# Reading an antibody interface with a Pop8-like protein

The target is a ribonucleases P/MRP subunit Pop8-like domain-containing protein from Ceratobasidiaceae. Its site consists mostly of strands and adjoining loops, mixing hydrophobic and charged side chains.

Target sequence: MSKAKSRTLESPYHYIFLEVSPPTEHLSLRYAIQKALQQTFGITRAGIAVDILSEEGDSVVIRVVSEDAKYVVSALPTWSNPTMRVLKETPFLPSGDIIDE

Starting antibody Fv: VH: QVQLVQSGGEVKKPGASVKVSCKASGYTSTYRYLSWVRQAPGQGLEWMGWINLDNGKTNYEQKFQGRVTMTTDTSTGTAYMELRSLTSDDTAVYYCARLRVFIIGSDMVMFADVWGQGTTVTVSS VL: DIQLTQSPDSLAVSLGERATINCKSSQSLFNEFNQDSDLAWYQQKPGQPPKLLIYWVDIRNSGVPDRFSGSGSGTDFTLTISSLQAEDVAVYYCQQSLQQRLTFGGGTKVDIK

Modelled complex:
């Protein structure tokens, strides 16, 4: 059967759950994320906006625009100080319960 | 990395209280949640509650409401669990465990990734 | 309140054989915020504290051998030890964390046949 075109309500964001080892403070983590993107995809993707929604020890949740999620998920595991392991990615988070920084 | 070291075992009489301590070595303020879990001889794991080490907020299992108090001393990095009005049913090994927590919105997902060595509390007449 | 029921209570498995442990929840453990089930597995060897093996159904904790795997969704979950080793003799517990509370299953004892 050919792939049918579906029309679903698309989330504008993807939410990515990370294990960051060792635990890394906010500004250093932003730097590491940006450098991983630059290392993997060059300057074209270095400007991808990444929102860090929460940090609890090594447990981090980030938000990116949905179109950018594939680049972030591909790039972060390539970095090694800190290591950034992608545990899961989801396009959905119920509105009204999101805690922004 | 983080290692949880608990106070030594205790023998108590019925009606007494016990206070167990738990101290993280290699402590950092980035690990904010600690749980207490007990295990009676030959039995499974029983969750007692958790405490937020930054603000002292607690969430107790209903069975222990009114008998348990969990506290923290941020100056020493030590957490405490006090259980009052002990009976022989409270004979158990008491564990502290660091919770790995993912927070998004009002949701929390919690797993106990580092455990203390356990503290044996024996209640006998 | 969510109840977790493990089966079997105990099993004996020959070295190198597959061990399968089940955990059933009284209600769905699906969490719409993270689009997965909030289910973990712990190993407890005699005289030792529990050790986290698997979280979020199927994610192995650091240092856990590849022979441990988790699966399931909704209410039914499985821990599999693909080739039992002597050091895997232990009691295994499932755990859930919905509603900011932790609930453990009753445990499954695994022995060598």

Antibody residues carry HC (heavy chain) or LC (light chain) and are numbered sequentially along each chain; unprefixed residues are the target's. Every structure and effect on binding here comes from computation rather than measurement. Each variant is built on, and compared with, the best design so far, called the template.

## The binding loops and the strand surface

Q: What do HC F102E in CDR-H3 and LC N34W in CDR-L1 do?

A: The pair is predicted to be strongly deleterious. In the template, HC F102 lies against F17, S59, V61 and L87, and LC N34 meets F17. The variant has no reliable pose, but a charge in this largely hydrophobic patch is probably costly.

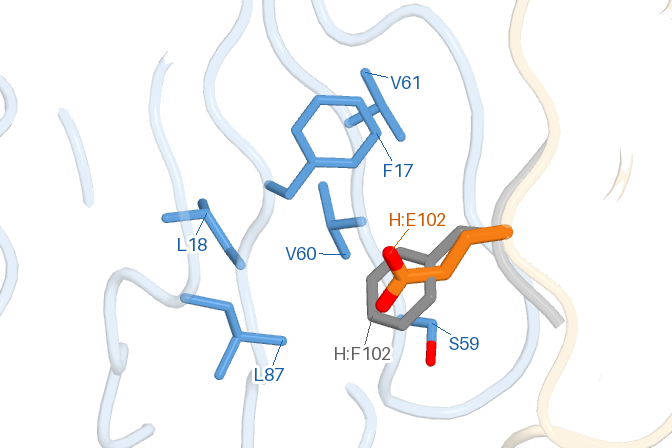
HC F102E overlaid on the template pose near F17, V61 and L87, with the old side chain gray, the new orange and target residues blue. In every panel, a dashed line is a polar contact in that particular model; only those that persist from model to model count as bonds in the text.

Q: How about HC R100W and HC F102Y, both in CDR-H3?

A: These swaps are predicted to be highly deleterious, leaving the docking uncertain. Tryptophan cannot reproduce the salt bridges from HC R100 to E19 and D58, and tyrosine's hydroxyl may suit the hydrophobic patch poorly.

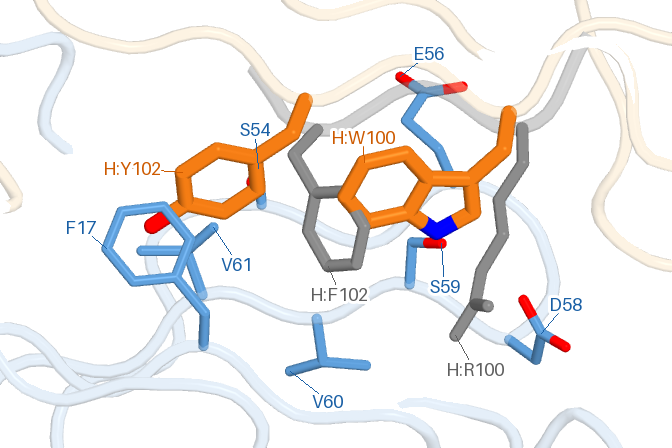
HC R100W and HC F102Y overlaid on the template pose near F17, D58 and V61.

Q: What follows from HC V101Q in CDR-H3 with LC N34M?

A: The variant is predicted to be deleterious. HC V101 only grazes E56 and S59, while LC N34 rests on F17. Without a dependable new pose, the cause stays unclear.

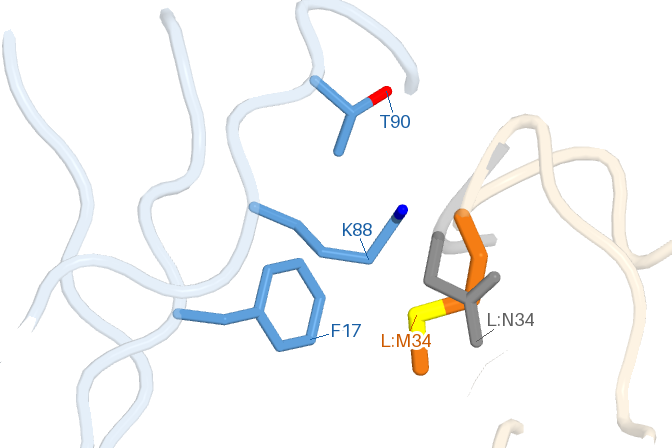
LC N34M beside F17, K88 and T90.

Q: What if HC Y31N in CDR-H1 accompanies HC I103K in CDR-H3?

A: The effect is predicted to be strongly deleterious. HC Y31 lies against G57; HC I103 touches E56 and makes a backbone hydrogen bond to S54. The new contacts are uncertain, but losing the aromatic ring may matter.

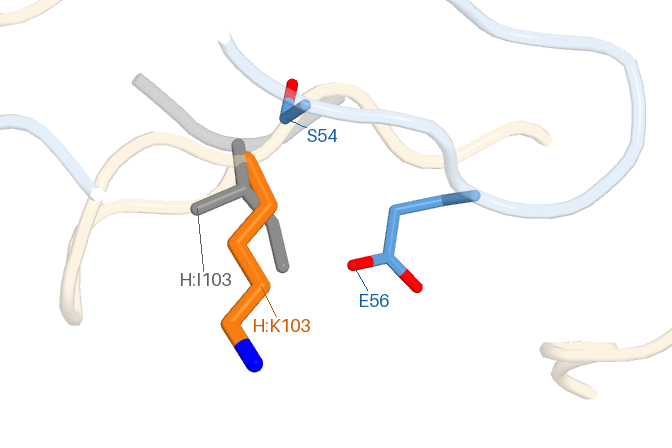
HC I103K beside S54 and E56.

Q: How do HC S106G in CDR-H3 and LC I59T in CDR-L2 fare?

A: They are predicted to be severely deleterious, with no trustworthy pose. HC S106 hardly reaches D97, whereas LC I59 contacts L87. Threonine offers less hydrophobic surface, and glycine could loosen CDR-H3.

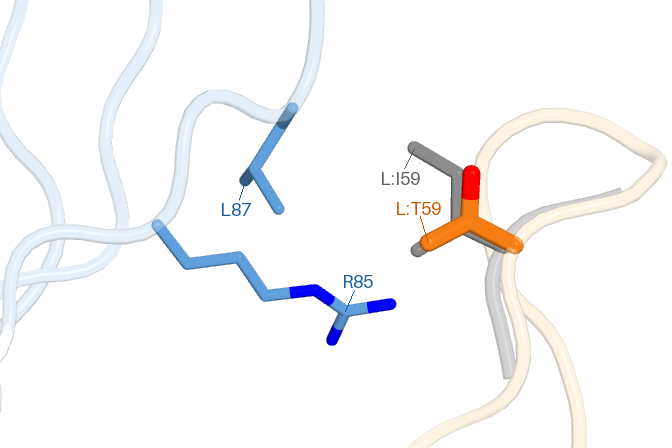
LC I59T overlaid on the template pose near R85 and L87.

Q: What happens with HC V101Y, LC E32I in CDR-L1 and LC I59L?

A: The trio is predicted to be highly deleterious. The template residues sit by E56, P94 and L87, respectively. Tyrosine may crowd a spot that valine only brushes, but the uncertain pose leaves blame unassigned.

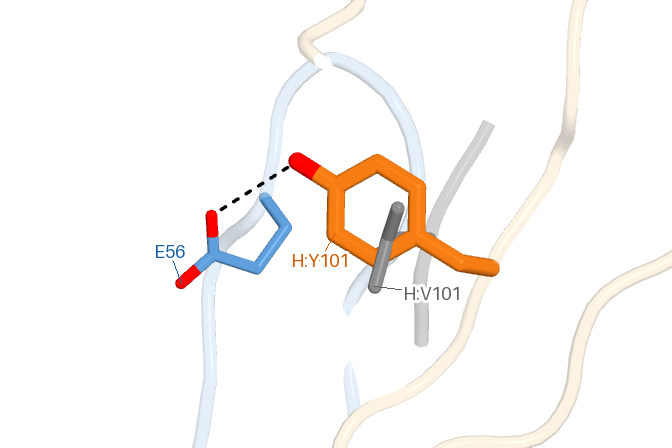
HC V101Y beside E56.

## Aromatic side chains at the interface

Q: What about LC F33W and LC N34L in CDR-L1, plus LC W56D in CDR-L2?

A: This combination is predicted to be strongly deleterious. LC F33 meets P94 and D97, LC N34 meets F17, and LC W56 spans F17, L87 and K88. No clear pose emerges, but aspartate seems a poor substitute for that broad ring.

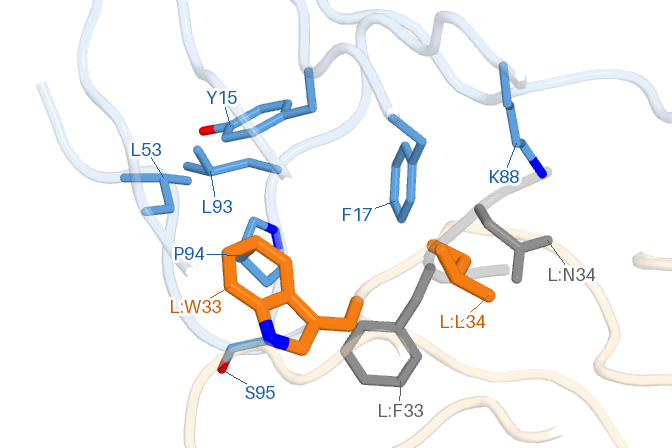
LC F33W and LC N34L near Y15, F17, K88 and P94.

Q: And LC F33Y with LC W56V?

A: The pair is predicted to be severely deleterious, and its placement is unresolved. Tyrosine preserves the ring that lay by P94, whereas valine probably cannot cover F17, L87 and K88 as tryptophan does.

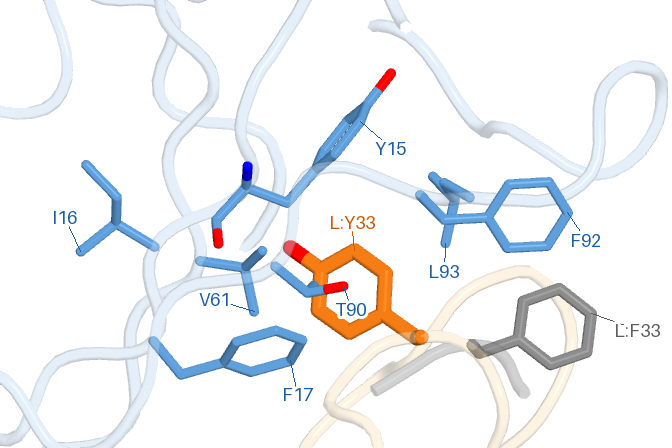
LC F33Y overlaid on the template pose near Y15, F17 and F92.

Q: What comes of HC Y31L with HC F102I?

A: The swaps are predicted to be highly deleterious, without a reliable pose. They remove the rings against G57 and the F17 patch, suggesting that hydrophobicity alone cannot replace aromatic shape in at least one place.

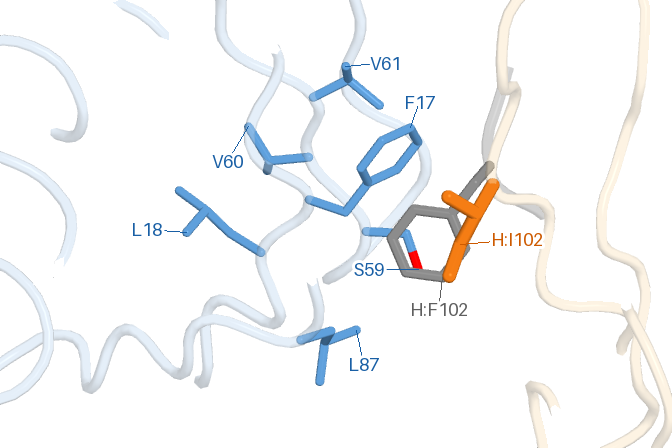
HC F102I overlaid on the template pose near F17, V61 and L87.

## Charged contacts and their neighbours

Q: How does HC R100K with LC I59L compare?

A: It is predicted to be beneficial and becomes the template. HC K100 keeps the salt bridges to E19 and D58 and adds a hydrogen bond to S59. LC L59 retains L87 and also reaches K88. Both swaps preserve chemistry while changing shape, and either could supply the gain.

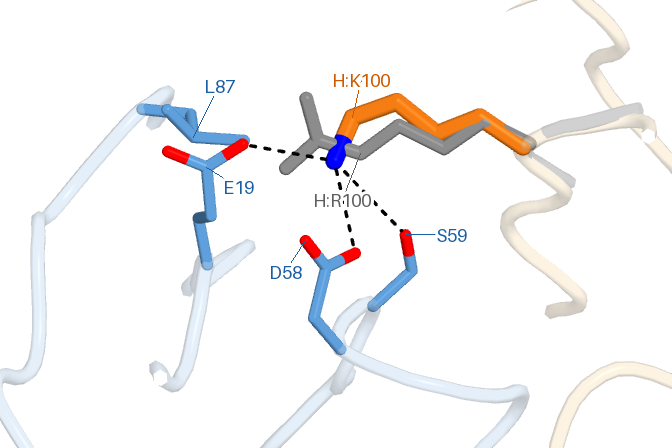
HC R100K among E19, D58, S59 and L87.

Q: What do HC Y31D and LC L59W do to this template?

A: They are predicted to be strongly deleterious, leaving no credible pose. In this template, HC Y31 contacts P23, G57 and D58, hydrogen bonding to the last. Aspartate could repel D58, while tryptophan may be too bulky beside L87 and K88.

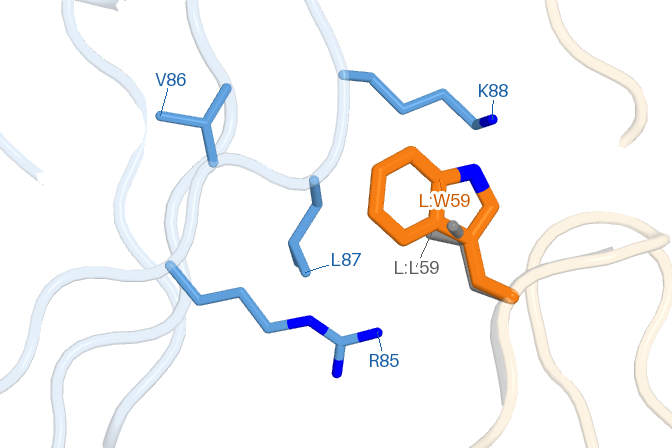
LC L59W overlaid on the template pose near R85, L87 and K88.

Q: What if HC G105S in CDR-H3 joins LC F33Y?

A: The result is predicted to be neutral, so the template stays. Serine brushes I98 where glycine had no steady partner, and tyrosine trades P94 for glancing contact with F17 and F92. Elsewhere, HC I104 gains F17 and LC N34 a backbone hydrogen bond to K88, while LC W56 loses L87 and LC R60 its bond to R85. This tolerance points to LC W56V as the likelier problem in the earlier pairing.

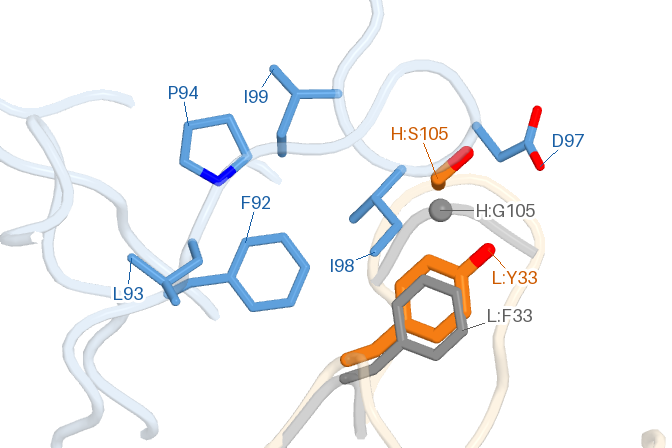
LC F33Y and HC G105S near F92, P94 and I98.

Q: How does HC V101N with LC W56Y turn out?

A: It is predicted to be severely deleterious, with uncertain docking. A smaller ring may not span F17, L87 and K88. Alternatively, HC V101 may help shape its loop despite only skimming E56 and S59.

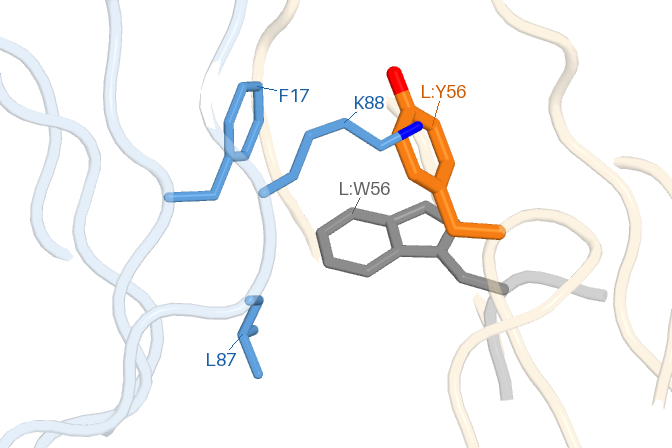
LC W56Y beside F17, L87 and K88.

Q: What about HC Y33L in CDR-H1 and LC D36E in CDR-L1?

A: This pair is predicted to be highly deleterious and cannot be placed reliably. LC D36 forms a salt bridge with K88, which the longer glutamate might misalign. HC Y33 scarcely meets E56 but could support the surrounding loops.

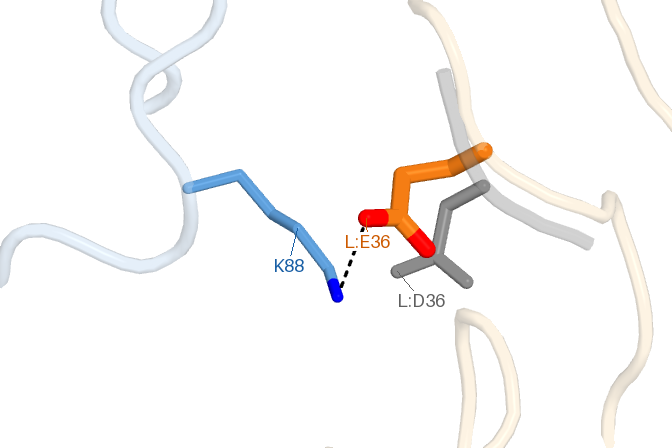
LC D36E beside K88.

## The CDR-H3 tip and flanking loops

Q: What results from HC I104V and HC V109I in CDR-H3, with LC N34I?

A: The set is predicted to be beneficial and is carried forward. HC I104 contacts only Y15 in the template, whereas the smaller valine meets Y15, F17 and V61, perhaps seating better. LC I34 keeps the F17 contact, now with a hydrophobic side chain. HC position 109 has no steady target contact either way. LC Y55 loses L87 and LC R60 its bond to R85. No single swap can take the credit.

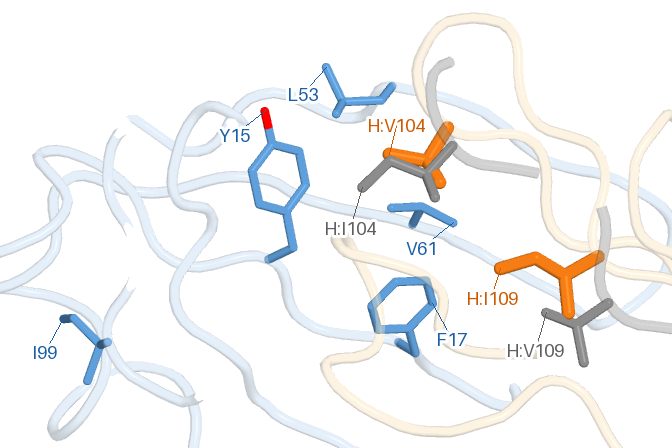
HC I104V and HC V109I, shown with Y15, F17, L53 and V61.

Q: What happens when HC T30N in CDR-H1 accompanies HC I103K?

A: The pair is predicted to be beneficial and enters the template. HC N30 keeps the backbone hydrogen bond with G57 and adds a bond to the backbone of E55, which HC R32 now bonds too. HC K103 retains isoleucine's contacts with S54 and E56; its charge may suit this acidic stretch, though no salt bridge appears. Its earlier setback may therefore reflect HC Y31N or the different template.

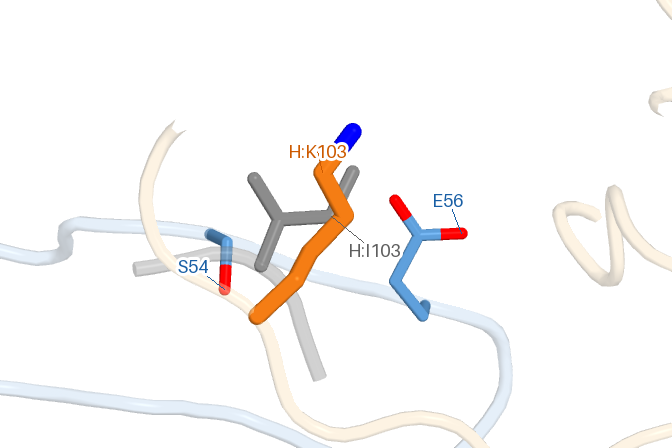
HC I103K beside S54 and E56.

## The whole interface

The best design carries HC T30N, HC R100K, HC I103K, HC I104V, HC V109I, LC N34I and LC I59L. Together they are predicted to be strongly beneficial relative to the start, with a confidently modelled interface.

Final sequence: VH: QVQLVQSGGEVKKPGASVKVSCKASGYTSNYRYLSWVRQAPGQGLEWMGWINLDNGKTNYEQKFQGRVTMTTDTSTGTAYMELRSLTSDDTAVYYCARLKVFKVGSDMIMFADVWGQGTTVTVSS VL: DIQLTQSPDSLAVSLGERATINCKSSQSLFNEFIQDSDLAWYQQKPGQPPKLLIYWVDLRNSGVPDRFSGSGSGTDFTLTISSLQAEDVAVYYCQQSLQQRLTFGGGTKVDIK

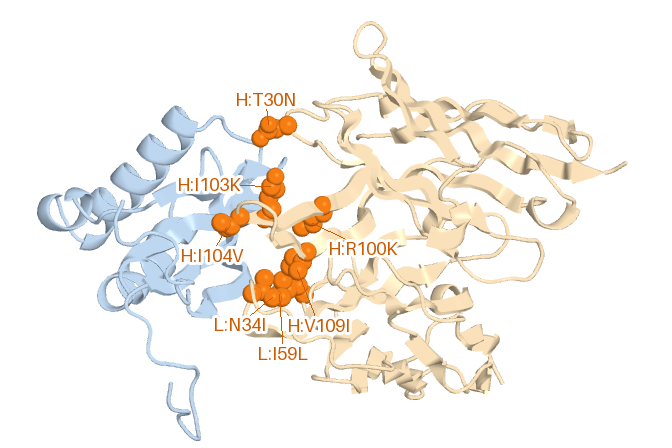
The final complex, with the target pale blue, the antibody pale orange and side chains changed from the start as orange spheres.

On the hydrophobic surface around F17, the predictions favor keeping aromatic HC F102 and LC W56, with aliphatic HC V104, LC I34 and LC L59 nearby. They favor complementary charges: HC K100 for E19 and D58, HC R32 for E56, and LC D36 and LC D58 for K88. From S54 to D58, they favor hydrogen bonds from HC N30, HC Y31 and the backbone of HC K103.

Because swaps always come in groups, these preferences are inferences. The predictions argue against putting acids on the hydrophobic patch or beside D58, and against replacing HC Y31, HC V101, HC F102 or LC W56, since every variant that alters one of them is predicted to be deleterious.